# Side-chain swaps in a minibinder

The target was the Cyclic-phosphate processing Receiver domain-containing protein.

Target sequence: MKIYLDDERATPDGWHRAYWPEEVISHLQNGYVTEVSLDHDLGDDVHGTGYDVILWIEEAVALNGFIPPKIHVHSANSSAVAKMLAGVEAIERLAYSGQAFLSENRTDS

Starting binder: MSEPERLVKFNANMIAILRSAIENIKRRIAYLERELAKAKASRTMSPKAREEEIAETKRLIARSERILAKLRKMVGETKRKKAAAEALL

This is the structural model for those sequences.
């Protein structure tokens, strides 16, 4: 499943629409999400932003060995994009370190 | 390989992963602190936009510090598990 988190833009073909971070997190916990594409600004109520998805993924990778999906950012808010992409890089670094240690234990070449 | 040897190796690998995660989170907090300072010093943002940016960045820092605290606790727990397995060798 590929998830498109956005409250306004048209959903691309082949993607499942999500409106809120908690909706995306629920799907991630079910274990069949391969890609996410995140907007930042979803509304200013208690629902949060696209950054909340990134923080949840990072915590899950670091604490529980969660295998992260491919993460894209599609916001027009350049300050938010920069912060979100730094978070994506942190997730990829964590996931790579875990995979490198697991590969060493399995004698992968 | 004996089960104690496997547990020592497993926990040593976990410690290395957790320490890497700690350094990653620390780098992210440092980055967010710089972004917070930029937002506080901004002359081009409207007052409302600036306040929202400051609040959001503070929230991200606070959540990252909570993750950091959890990671440090897990390192301690994992070190104790490793020592217990070493005692069986």
């Amino acid at each position: 499943m590929k998830i498109y988190l956005d409250d306004e833009r048209a959903t691309p073909d082949g993607w499942h629409r999500a409106y809120w971070p908690e909706e995306v997190i629920s799907h991630l916990q079910n274990g069949y999400v391969t890609e996410v594409s995140l907007d930042h600004d979803l509304g200013d109520d208690v629902h949060g932003t696209g950054y909340d998805v990134i923080l949840w993924i990072e915590e899950a990778v670091a604490l529980n060995g969660f295998i992260p999906p491919k993460i894209h950012v599609h916001s027009a808010n350049s300050s938010a994009v920069a912060k979100m992409l730094a978070g994506v890089e942190a997730i990829e670094r964590l996931a790579y370190s875990g995979q490198a240690f697991l590969s060493e234990n399995r004698t992968d070449s | 390989m004996s089960e104690p040897e496997r547990l020592v190796k497993f926990n040593a690998n976990m410690i290395a992963i957790l320490r890497s995660a700690i350094e990653n989170i620390k780098r992210r907090i440092a980055y967010l602190e710089r972004e917070l300072a930029k937002a506080k010093a901004s002359r081009t943002m409207s007052p409302k936009a600036r306040e929202e940016e400051i609040a959001e960045t503070k929230r991200l820092i606070a959540r990252s510090e909570r993750i950091l605290a959890k990671l440090r606790k897990m390192v301690g727990e994992t070190k104790r598990k490793k020592a217990a397995a070493e005692a069986l060798l």

All structures and binding effects described here were computed, not measured.

## 1. I17Y

Ile17, in the binder's first helix, rested against target Phe101. After I17Y, predicted affinity rose relative to the starting design. Tyr17 hydrogen-bonded to the backbone of target Val61 and contacted Ala62, Ser97 and Gly98, suggesting that its ring covered more surface while its hydroxyl anchored it. The swap was kept.

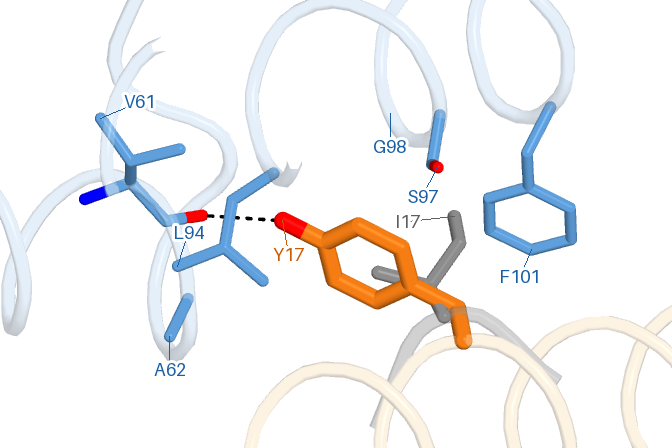
I17Y, with the old side chain gray, the new one orange, and target residues including Val61, Ala62, Ser97 and Phe101 blue. Here and below, any dashes link polar atoms that lie close in one sampled model; the discussion ignores those that don't recur across predictions.

## 2. A21N

Binder Ala21, one turn along, grazed target Ala62 and Leu94. Taken on its own, A21N appeared to disfavor predicted binding strongly, and it was dropped. The candidate could not be placed reliably on the target, so no contacts could explain the loss.

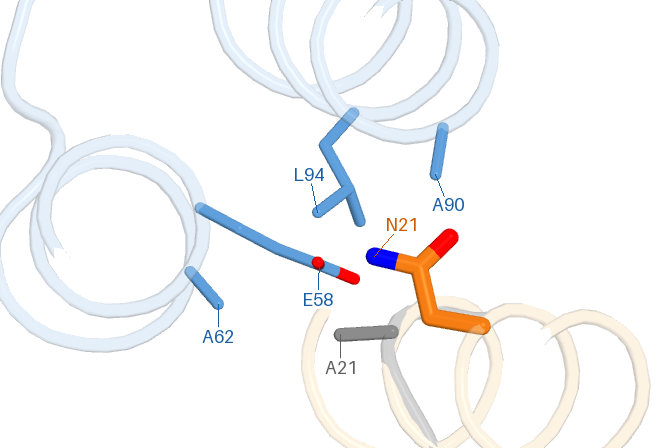
A21N laid onto the earlier design's pose, beside target Ala62 and Leu94.

## 3. R59K

Arg59, in the binder's second helix, formed a salt bridge with target Asp52. Given R59K, the binder was expected to bind much like the best design so far. Lysine preserved the bridge, probably because it offered the same charge. Arginine stayed.

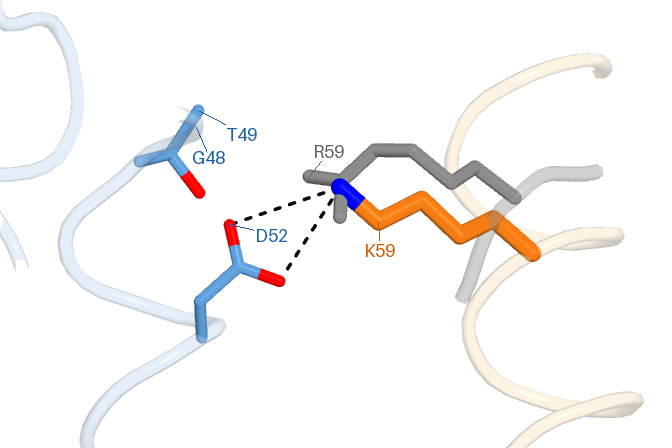
R59K near target Thr49 and Asp52.

## 4. R28N

Arg28, in the binder's first helix, paired with target Glu58 and hydrogen-bonded to Tyr51 and the Gly87 backbone. According to the prediction, the R28N candidate bound about as well as the best design so far. Asn28 only brushed target Tyr51 and Glu58, so arginine's bonds apparently brought little net benefit. The swap was set aside.

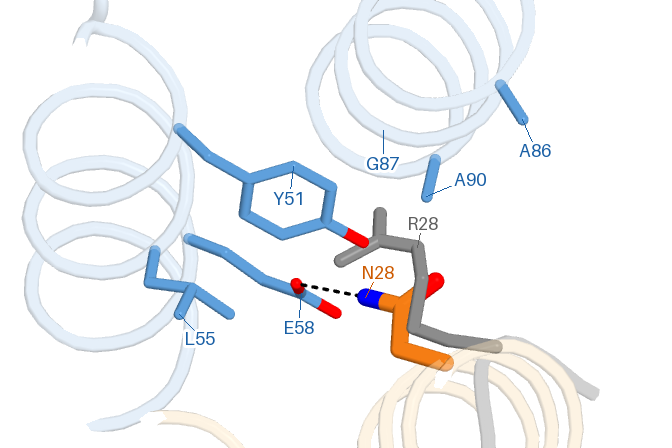
R28N among target Tyr51, Glu58 and Gly87.

## 5. F10Y

Phe10, early in the binder's first helix, lay against target Phe101. Following F10Y, computed affinity was essentially maintained. Tyr10 kept that contact and reached target Asn105, but the shared aromatic ring probably did the useful work. Phenylalanine remained.

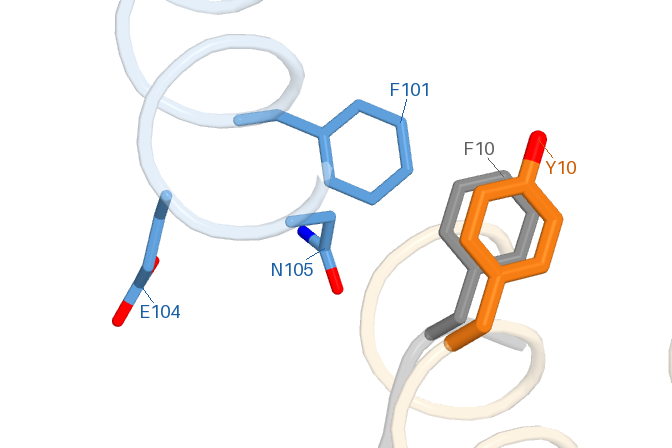
F10Y beside target Phe101 and Asn105.

## 6. R28V

Binder Arg28 still engaged target Tyr51, Glu58 and Gly87. By itself, R28V appeared to favor binding in the model, and it was carried forward. Val28 only skimmed target Tyr51, Glu58 and Ala90, while binder Tyr17 and Asn24 gained hydrogen bonds to the target backbone at Ala62 and Ala90, respectively. Since asparagine had not helped, a side chain both small and nonpolar may have let the helix settle better.

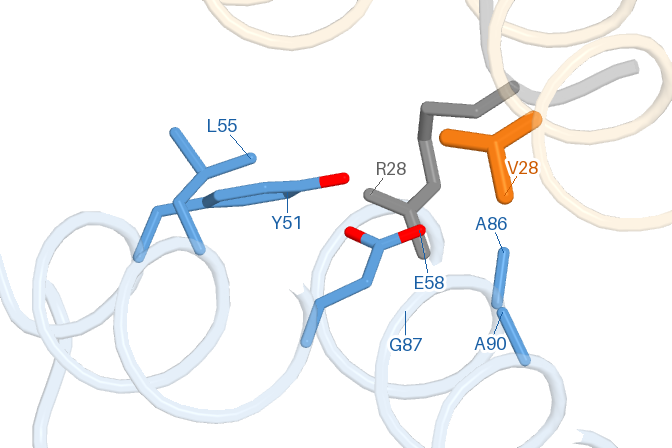
R28V among target Tyr51, Glu58 and Ala90.

## 7. N24M

Besides its hydrogen bond, Asn24 in the binder's first helix leaned on target Ala90, Arg93 and Leu94. With N24M, the binder was expected to bind about as well as before. Met24 touched the same residues without the bond, perhaps an even trade of polar for hydrophobic contact. It was not adopted.

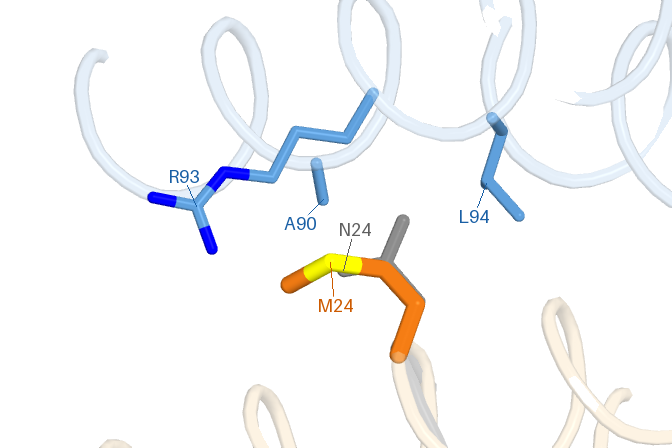
N24M facing target Ala90, Arg93 and Leu94.

## 8. N24V

N24V replaced the same binder asparagine on the same patch. This candidate was predicted to bind better than the best design so far, and took its place. Val24 also gave up the hydrogen bond while touching target Ala90, Arg93 and Leu94. The contacts did not distinguish it from methionine, but compact valine may have fitted with less loss of flexibility.

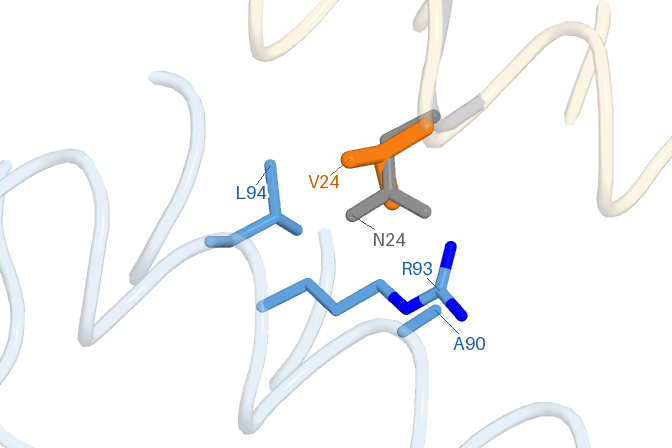
N24V facing target Ala90, Arg93 and Leu94.

## 9. K9Y

Lys9, in the binder's first helix, made glancing contact with target Glu104. After K9Y, modelled affinity held roughly steady. Tyr9 scarcely reached target Asn105, which binder Asn13 now contacted. The position seemed too peripheral to matter, and lysine stayed.

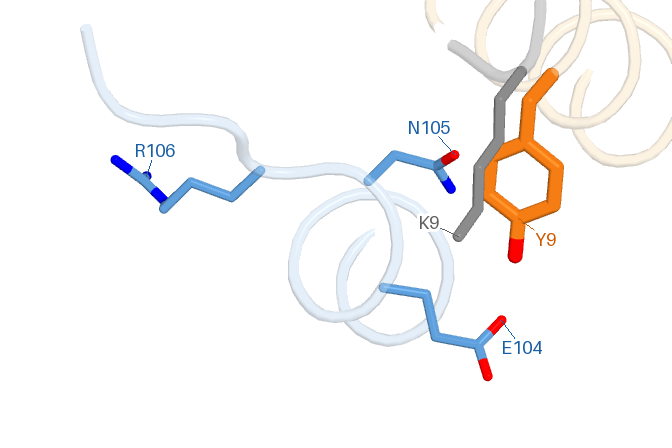
K9Y near target Glu104 and Asn105.

## 10. R59A

Binder Arg59 still paired with target Asp52. Taken alone, R59A appeared neutral for predicted binding. Ala59 had no lasting target contact, although binder Leu60 gained one with target Lys83. Together with the lysine result, this suggested a dispensable salt bridge. The swap was not kept.

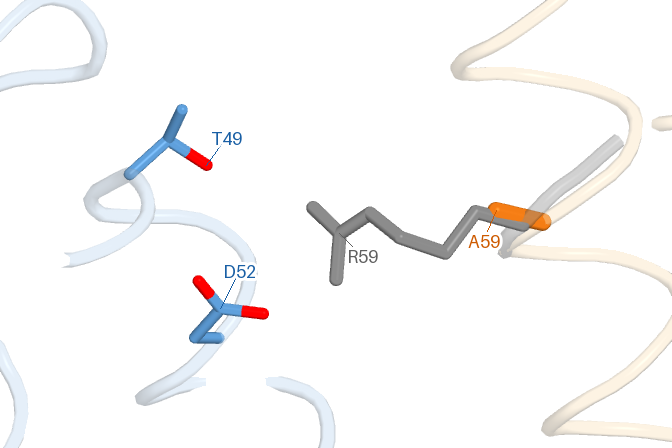
R59A near target Thr49 and Asp52.

## 11. L71F

Leu71, in the binder's second helix, sat against target Ala62 and Leu63. Given L71F, the binder was expected to bind far worse, so leucine was retained. Phe71 touched the same pair, but binder Ser20 lost its hydrogen bond to target Ser97, and binder Ile25 lost contact with target Glu58. The bulkier ring may have levered the first helix out of position.

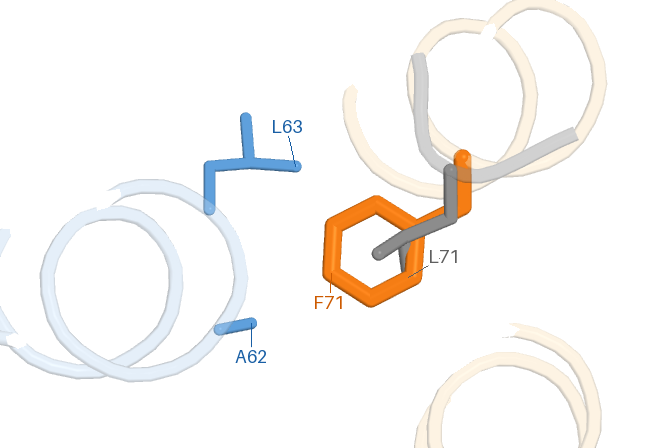
L71F against target Ala62 and Leu63.

## 12. M14L

Met14, in the binder's first helix, contacted target Phe101. According to the prediction, the M14L candidate bound much like the best design so far. Leucine preserved the contact, suggesting that either hydrophobic side chain sufficed. Methionine stayed.

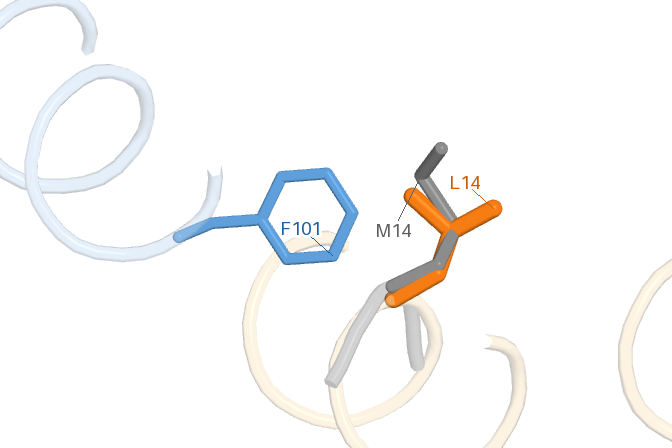
M14L beside target Phe101.

## 13. F10Y

Binder Phe10, still against target Phe101, was swapped again, now with both new valines present. Predicted affinity following F10Y was again about unchanged. Tyr10 added the same contact with target Asn105, apparently to little effect, and was left out.

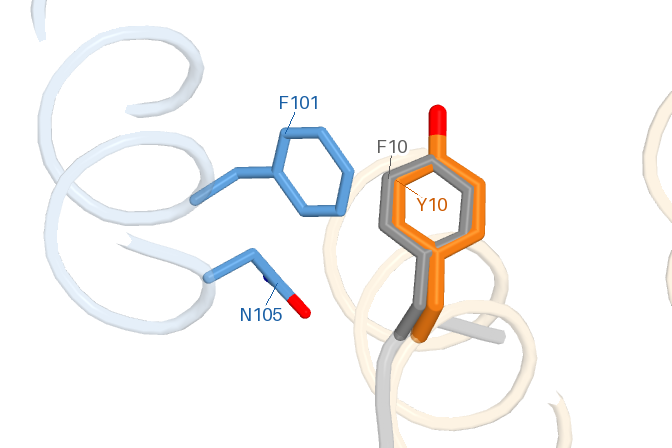
F10Y beside target Phe101 and Asn105.

## 14. L32A

Leu32, in the binder's first helix, leaned on target Lys83. On its own, L32A appeared binding-neutral in the model and was not adopted. Ala32 made no stable target contact, and polar pairings shifted: binder Glu56 gained a salt bridge to target Lys83, and binder Arg63 switched from target Asp52 to Glu59. Gains and losses may have cancelled.

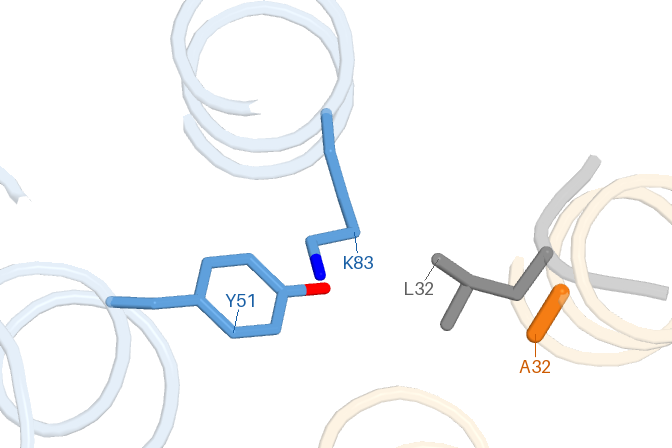
L32A near target Tyr51 and Lys83.

## 15. A21N

Binder Ala21 now grazed only target Leu94. Given A21N, the binder was expected to bind better than the best design so far, and the swap was kept. Asn21 lay against target Leu94 and hydrogen-bonded to the Ala62 backbone, a bond that binder Tyr17 lost. Binder Arg63 gained salt bridges to target Glu58 and Glu59 and a hydrogen bond to the Leu55 backbone.

The same swap had been strongly unfavorable in candidate 2, which lacked only R28V and N24V. One or both valines may have seated the helix so that asparagine could reach its partner.

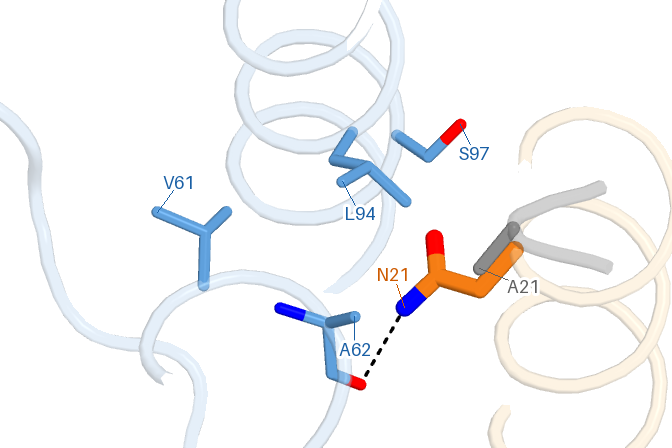
A21N among target Val61, Ala62 and Leu94.

## 16. Y31M

Tyr31, in the binder's first helix, covered target Ala86. The Y31M candidate was predicted to bind worse than the best design so far and was dropped. Met31 still touched target Ala86, but binder Arg63 lost its new salt bridges and hydrogen bond. Although other contacts appeared, the flat ring may have supported a better overall fit.

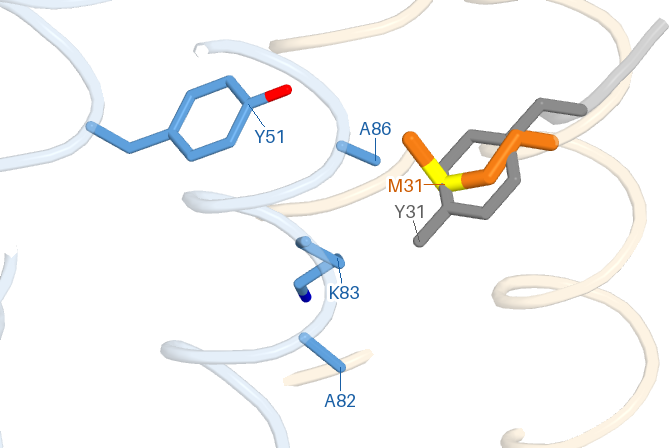
Y31M near target Lys83 and Ala86.

## The best design overall

Candidate 15 combined I17Y, A21N, N24V and R28V. It was predicted to bind far better than the start, with a confidently modelled interface.

Final binder: MSEPERLVKFNANMIAYLRSNIEVIKRVIAYLERELAKAKASRTMSPKAREEEIAETKRLIARSERILAKLRKMVGETKRKKAAAEALL

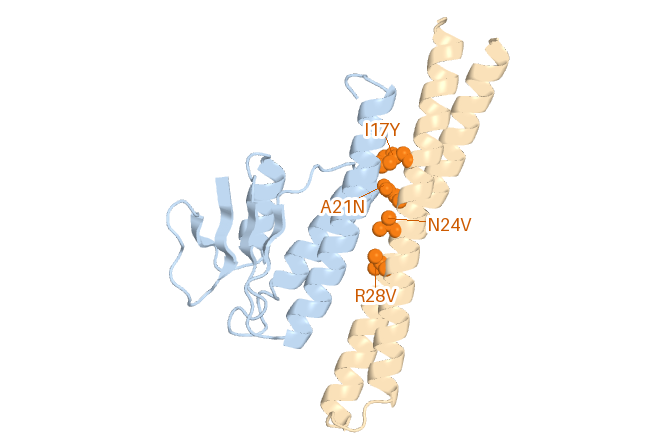
The whole final complex, with the target pale blue, the binder pale orange, and side chains that differ from the start as orange spheres.

## What this target wants from a binder

Along the binder's first helix, the predictions favored tyrosine at 17 against target Ser97, Gly98 and Phe101, and small, nonpolar valines at 24 and 28. With those valines present, they favored asparagine at 21, bonded to the target's Ala62 backbone. Tyrosine was preferred to methionine at binder position 31, while target Phe101 accepted either aromatic residue tried at binder position 10 and either hydrophobic residue at 14.

On the binder's second helix, the favored design placed Leu60 against target Tyr51 and Leu55, positively charged Arg63 by target Glu58 and Glu59, and Ile67, Lys70 and Leu71 around target Leu63.

The swaps at binder positions 9, 32 and 59 made little predicted difference. The predictions argued most strongly against bulky phenylalanine at 71, and against asparagine at 21 while the binder still carried Asn24 and Arg28.